# A minibinder against ribonuclease VapC

Our target was ribonuclease VapC from Rhodobacterales.

The target sequence: MTAGESFVVDTSVAIKWIIDEEGSDKAELLQGADMVTPALFRIEAGNVLRTLAAKQILANDRAIDLFLFLQTAPVTIIDADEILERRALDLALALEHPIYDCVYLALAERIDRRLITADRRFIKTLSGTEHAARVLALESLGSATPGEARL

The starting binder: MTKEEYLIRILDKIEELVLEDPEKAVEEAFSIPIDEKDKNFDEFWFTLAALDRAFGKFFKANPENPKKYLEENPEEYKKMLELIKELKEILKQ

Co-folded model of the target and the binder:
Amino acid sequence: MTAGESFVVDTSVAIKWIIDEEGSDKAELLQGADMVTPALFRIEAGNVLRTLAAKQILANDRAIDLFLFLQTAPVTIIDADEILERRALDLALALEHPIYDCVYLALAERIDRRLITADRRFIKTLSGTEHAARVLALESLGSATPGEARL
Amino acid sequence: MTKEEYLIRILDKIEELVLEDPEKAVEEAFSIPIDEKDKNFDEFWFTLAALDRAFGKFFKANPENPKKYLEENPEEYKKMLELIKELKEILKQ
């Protein structure tokens, strides 16, 4: 049971709640969990939806509707501060990884909770570091589904 | 009228519209007021998100005639009705 434990979630997880894609069934398992995410989340989600609209996967008005709906999700938004942002940059430089993902890791580190992500590249980057224990792959929740990419 | 009764009436309308006017059903679903202070908010939000994903699926598959898609795919139509029923049950808890 995930009740009572806080998780940091990122956009790769949350988008699966509103867009039917690989991993949506896994993302639903987070119902009932205490979830937080940094404020950057809103802008990243908007950019994901914009990209889907540019690819003509979504109509523009549907992207707007989904953006607004996602902002009502049961996830607590944590405002950034200079300390969090500096830590995110330190992590990004050390990991040679984009700072945007590192903001989520920095928040998880600050509150001593795990980050749940569906970003396979970020998971791979962290797997050989001291941060590996702080990350939980969305794909690892529940049973493996035949035909999915390797875990 | 209680908020619960009001929301159930919206869900009844969505249920009537799903097959006959799916585009309007989607509009009604997005009109549902969501308040984090409501009883069972978490379960309601996730169930509504699942319903919205189901709507998105059939619009993508047949954007010019979503009614025909549902008529040809009764399992997807049944899934939507089950989600609407779940939303009503959550409101009654």

All the structures and binding outcomes here came from computation, and none was measured.

## Helix 3 and the surface around the target's Trp17

The first variant, W45R, was predicted to impair binding severely relative to the starting design, our first template. Trp45, on the binder's third helix, had nestled against the target's Trp17, Phe69, Leu70, Thr72, Ala73 and Pro74, with a hydrogen bond to Thr72. With arginine there, the binder could not be placed reliably. A flexible, charged side chain was probably a poor substitute for a broad ring on this largely nonpolar patch.

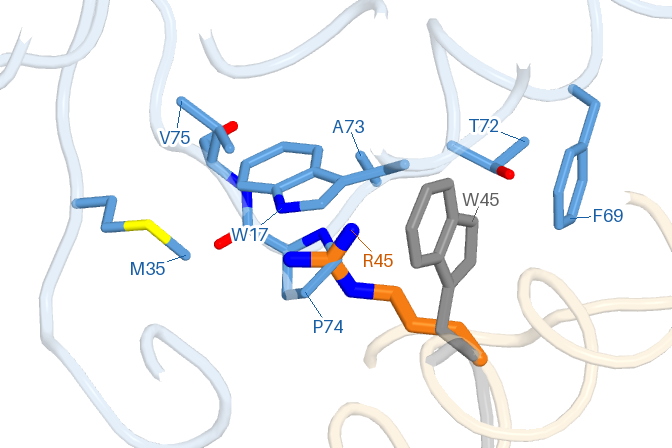
W45R laid onto the template's pose, with the old side chain gray, the new one orange, and target residues including Trp17, Phe69 and Pro74 blue. The close-ups each come from a single predicted structure, whose polar contacts are dashed; the discussion ignores those that don't recur across predictions.

Two turns along the helix, R53L also brought a large predicted impairment. The binder's Arg53 had formed a salt bridge with the target's Glu28 and a hydrogen bond to the backbone of Trp17. Leucine still lay against the target from Trp17 to Asp20, but it could make neither polar interaction and no longer reached Ser24. Packing alone, it seemed, was not enough here.

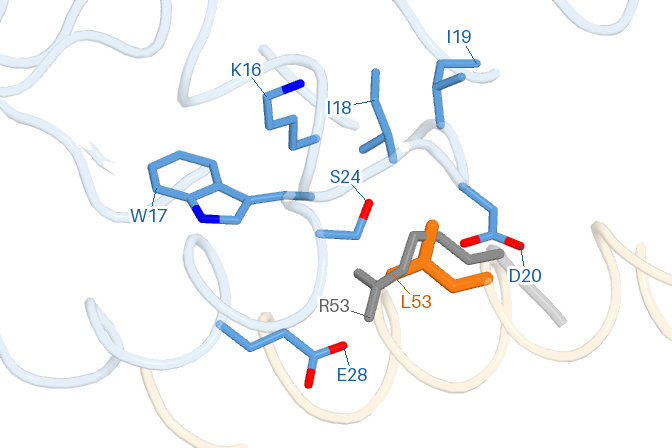
R53L beside the target's Trp17, Asp20, Ser24 and Glu28.

F46A was predicted to impair binding greatly. Phe46 of the binder had covered the target's Trp17, Gln31, Met35 and Pro74, and trimming it to a methyl group left no dependable model of the complex. Alanine was presumably too short to reach this surface.

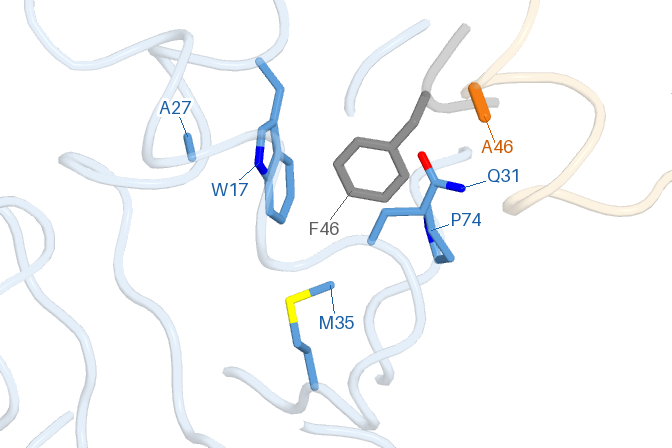
F46A laid onto the template's pose, near the target's Trp17, Gln31, Met35 and Pro74.

With D42N, predicted binding improved, and this variant became the template. Like the aspartate before it, Asn42 on helix 3 hydrogen-bonded to the backbone of the target's Gly32 and touched Pro74. Elsewhere, the binder's Phe30 gained contact with target Arg62, and its Trp45 with target Ile18. The local contacts did not explain the gain, although a neutral amide may cost less than a carboxylate to draw out of water.

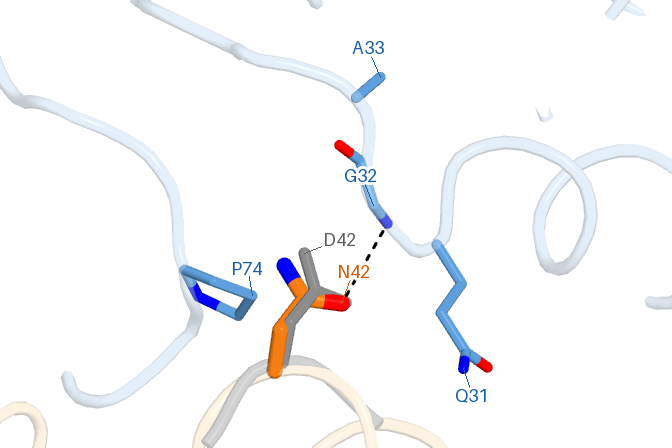
D42N next to the target's Gly32 and Pro74.

N42W and F46H together were predicted to impair binding sharply. The binder's Trp42 spread over the target's Gly32, Ala33, Asp34 and Pro74 but gave up the hydrogen bond to Gly32. His46, one turn along, stayed against the target's Trp17 and Gln31 while losing Pro74. Either mutation could have been responsible, but notice that a wider footprint at position 42 did not guarantee a better design.

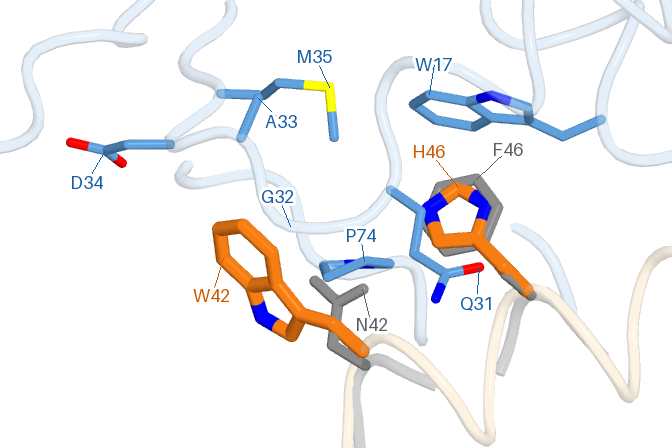
N42W and F46H among the target's Trp17, Gln31, Gly32, Asp34 and Pro74.

The next variant paired F46Y with R53N, and the predicted impairment was again large. Tyr46 preserved the phenylalanine's contacts. Asn53 hydrogen-bonded to the target's backbone at Trp17 and Ile19, but lost the salt bridge to Glu28 and most of the arginine's packing. That pointed toward position 53, though we could not rule out a cost from the tyrosine's hydroxyl.

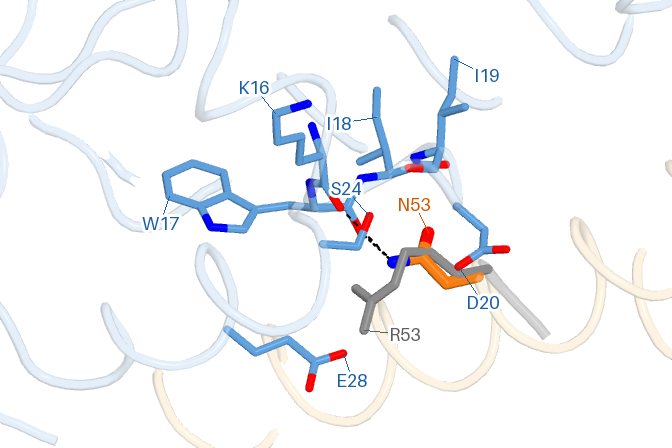
R53N with the target's Trp17, Ile19, Asp20 and Glu28.

## Around the target's Arg62 and Phe69

Combining F46Q with D52N left predicted binding about the same, so the template stayed. Gln46 retained only the target's Gln31. Asp52, also on helix 3, had made a salt bridge and a backbone hydrogen bond with the target's Arg62, whereas Asn52 merely grazed Phe69. One mutation may have offset the other, but at least in this pairing, position 46 did not need an aromatic ring.

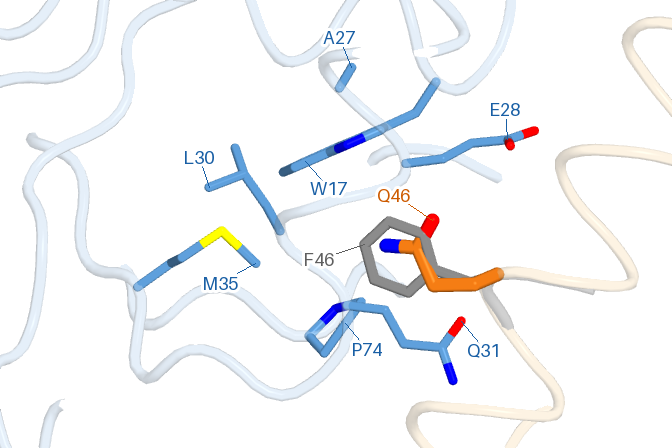
F46Q near the target's Trp17, Gln31 and Pro74.

D52W on its own made no appreciable difference to predicted binding and was not kept. The tryptophan exchanged the polar links to the target's Arg62 for packing against Leu66 and Phe69. Perhaps the new nonpolar contact just paid for the lost interactions and for accommodating so large a ring.

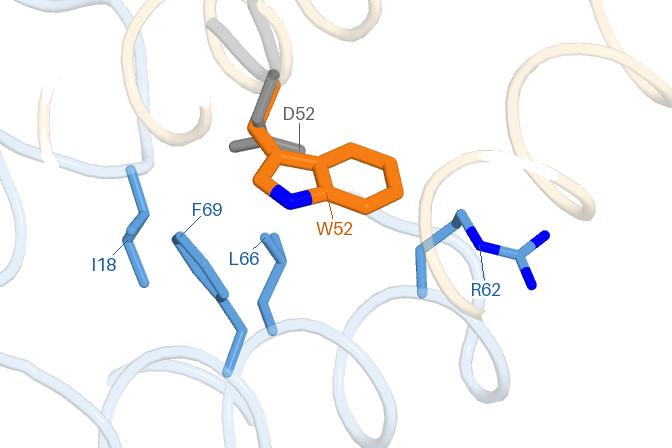
D52W beside the target's Arg62, Leu66 and Phe69.

At the same position, D52V was predicted to improve binding, and it joined Asn42 in the template. Valine likewise gave up the target's Arg62 and settled against Phe69, which the binder's Phe30, on helix 2, now touched as well. Why would valine help when tryptophan had not? A plausible reading is that this spot suited a compact nonpolar group, able to cover Phe69 without much added bulk.

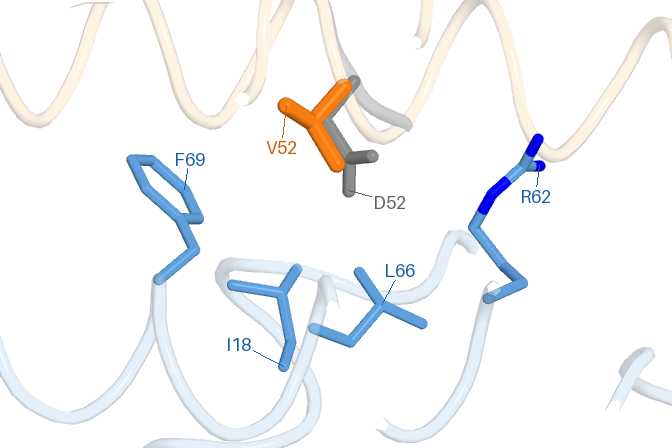
D52V with the target's Ile18, Arg62, Leu66 and Phe69.

I34Y with A49I impaired predicted binding. In a binder loop, Ile34 had rested on the target's Thr72, while tyrosine found no lasting partner. On helix 3, Ile49 kept alanine's contact with the target's Phe69 and added Ile18. Meanwhile, the binder's Trp45 gained a hydrogen bond to the backbone of target Phe69 but lost Ile18 and Leu70, and the binder's Phe41 left target Pro74. The larger residue at 49 may have nudged the tryptophan, though the two mutations were never separated.

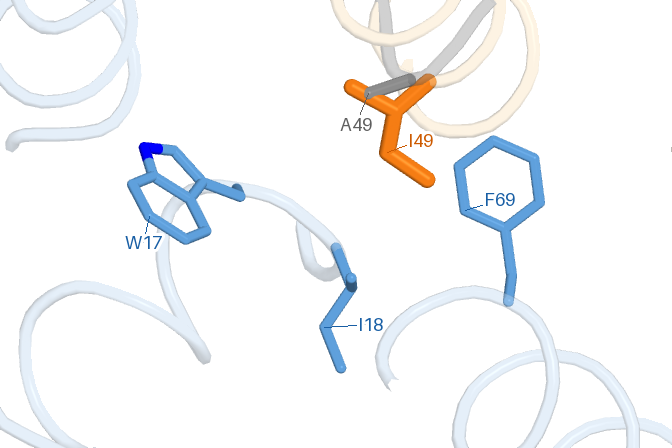
A49I near the target's Trp17, Ile18 and Phe69.

I34L with F58M was predicted to improve binding, and both mutations passed into the template. Leu34 held on to the target's Thr72 and also reached Phe69, adding to the nonpolar cover around that ring. Position 58, on helix 3, made no consistent contact with the target as either phenylalanine or methionine. The leucine offered the more visible explanation, but an indirect contribution from the methionine remained possible.

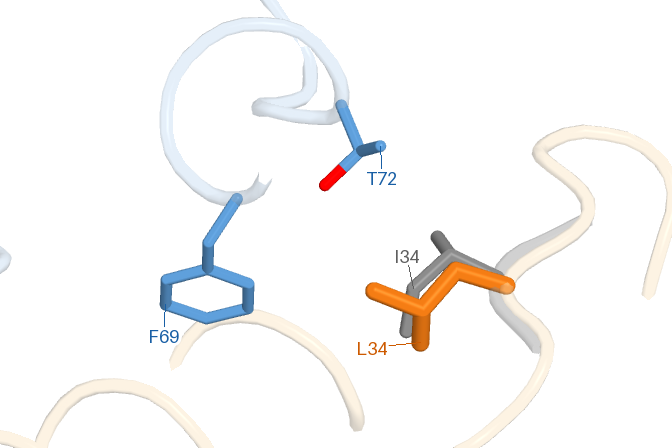
I34L beside the target's Phe69 and Thr72.

## The rim and centre of the helix 3 face

E43Y left predicted binding essentially unchanged, and the template kept its glutamate. Both side chains only brushed the target's Gln31, and the binder's Val26 lost its contact with target Arg62 at no evident cost. Position 43 probably lay too far out on the rim for an aromatic ring to find much to cover.

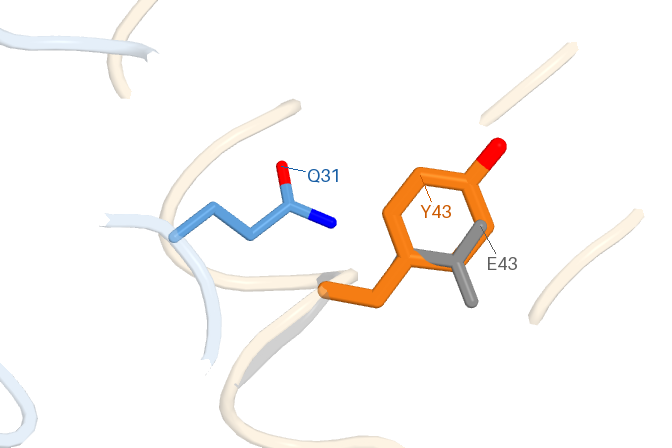
E43Y and the target's Gln31.

A variant carrying E20T and V52D was predicted to impair binding. The binder's position 20, on helix 1, had no stable target contact before or after. Asp52 recovered its salt bridge and backbone hydrogen bond with the target's Arg62, but the valine's contact with Phe69 disappeared. The binder's Val26 and Phe30 also came away from Arg62, and its Lys57 from target Asp20. Although E20T was not tested alone, this agreed with the earlier D52V result: a salt bridge need not be worth more than a well-placed nonpolar contact.

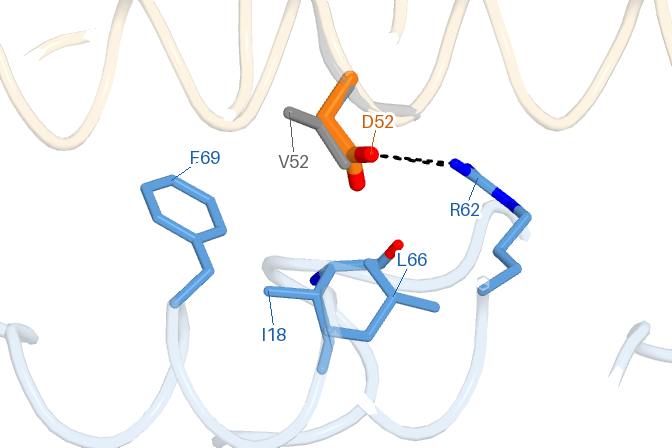
V52D near the target's Arg62, Leu66 and Phe69.

When W45Y was combined with R53M, predicted binding was impaired. Tyr45 hydrogen-bonded to the backbone of the target's Phe69 and still met Thr72, Ala73 and Pro74, but its smaller ring missed Trp17, Ile18 and Leu70. Met53 ran along the target's Ile18, Ile19, Asp20 and Ser24 without the arginine's polar links to Trp17 and Glu28. Each replacement did only part of its predecessor's job, and we could not divide the loss between them.

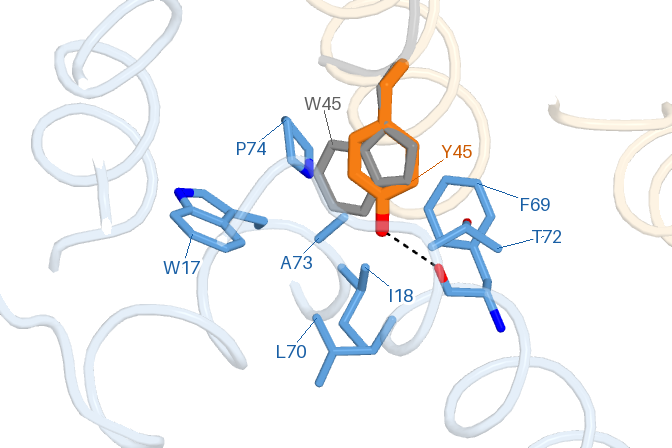
W45Y among the target's Trp17, Ile18, Phe69, Thr72 and Pro74.

F41H was predicted to be roughly neutral for binding and was not carried forward. On helix 3, histidine leaned on the target's Pro74 as phenylalanine had, and added a hydrogen bond to the backbone of Thr72. The binder's Trp45 gained one to the backbone of target Phe69. These bonds may simply have replaced ones that the same groups would otherwise make with water.

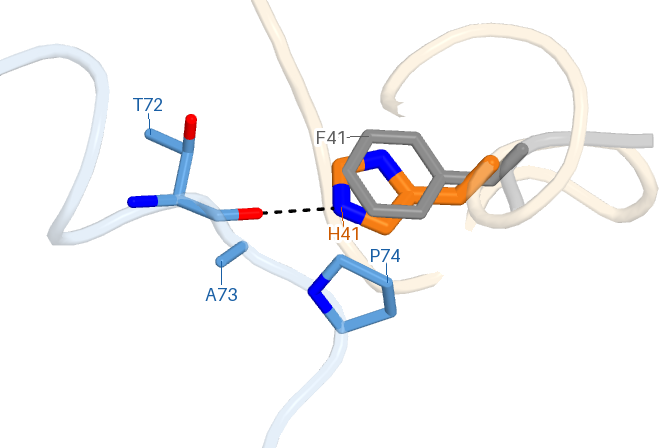
F41H beside the target's Thr72, Ala73 and Pro74.

F41Q together with R53G was predicted to impair binding. Gln41 failed to maintain the ring's contact with the target's Pro74. Gly53, with no side chain, only skimmed the target's Ile18 and Asp20, and the bonds to Trp17 and Glu28 were gone. Glycine also tends to destabilize helices, so the pair offered several possible causes.

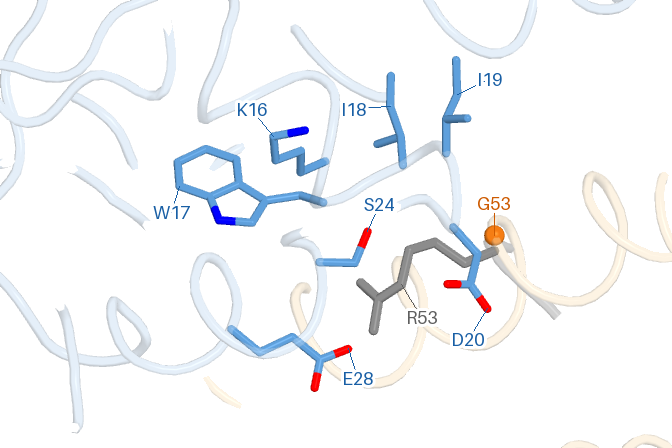
R53G with the target's Trp17, Ile18, Asp20 and Glu28.

For W45S, the predicted impairment was severe. The template's tryptophan had spanned the target from Trp17 and Ile18 across to Phe69, Leu70 and Pro74, and with serine no trustworthy bound arrangement emerged. As with arginine, the likely problem was the loss of a broad nonpolar face.

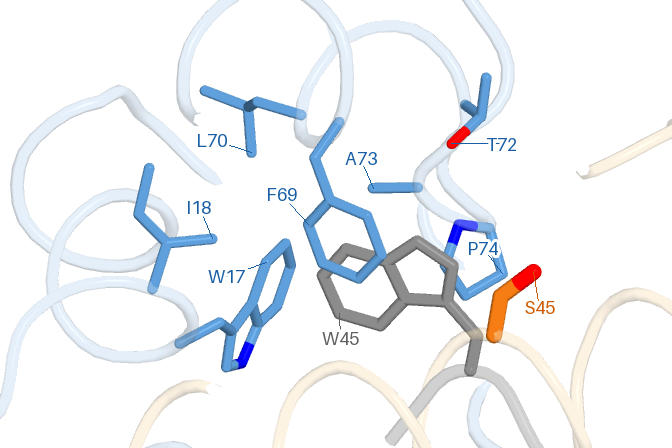
W45S laid onto the template's pose, with the target's Trp17, Phe69, Leu70 and Pro74.

## The interface as a whole

The best design overall was the template carrying I34L, D42N, D52V and F58M. Together, these mutations were predicted to improve binding greatly over the start, and the interface was modelled with confidence.

Its sequence: MTKEEYLIRILDKIEELVLEDPEKAVEEAFSIPLDEKDKNFNEFWFTLAALVRAFGKMFKANPENPKKYLEENPEEYKKMLELIKELKEILKQ

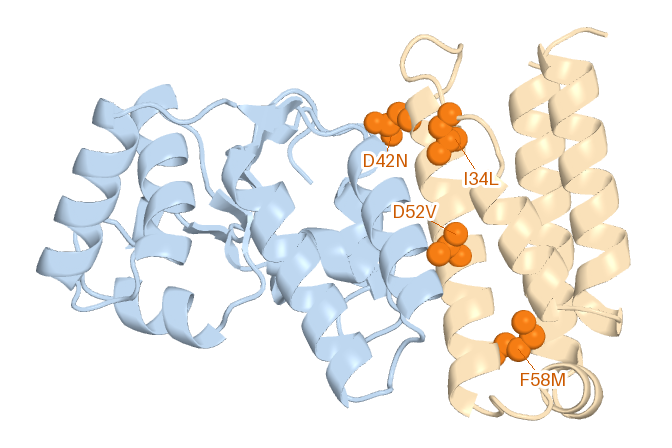
The whole final complex, with the target pale blue, the binder pale orange, and side chains that differ from the start as orange spheres.

So what did this target want from a binder? Above all, the predictions favored two residues on helix 3. One was tryptophan at 45, spanning the patch between the target's Trp17, Phe69 and Pro74. The other was arginine at 53, combining extended packing with a hydrogen bond to the target's Trp17 backbone and a salt bridge to Glu28. Every variant that replaced either was predicted to impair binding. Phenylalanine was the best-supported choice at binder position 46, although glutamine was tolerated in one pairing.

Around the target's Phe69, the predictions favored nonpolar side chains of fitting size: valine at binder position 52 and leucine at 34, the latter tested only with Met58, alongside the original Phe30, Leu48 and Ala49. Beside the target's Gly32, they preferred neutral asparagine to aspartate at 42, while position 41 accepted either phenylalanine or histidine against target Pro74.

They argued against shrinking position 46 to alanine, and against giving up Val52 for a salt bridge. Nor did they reward bulk for its own sake, since new aromatic rings at binder positions 43 and 52 brought no predicted gain.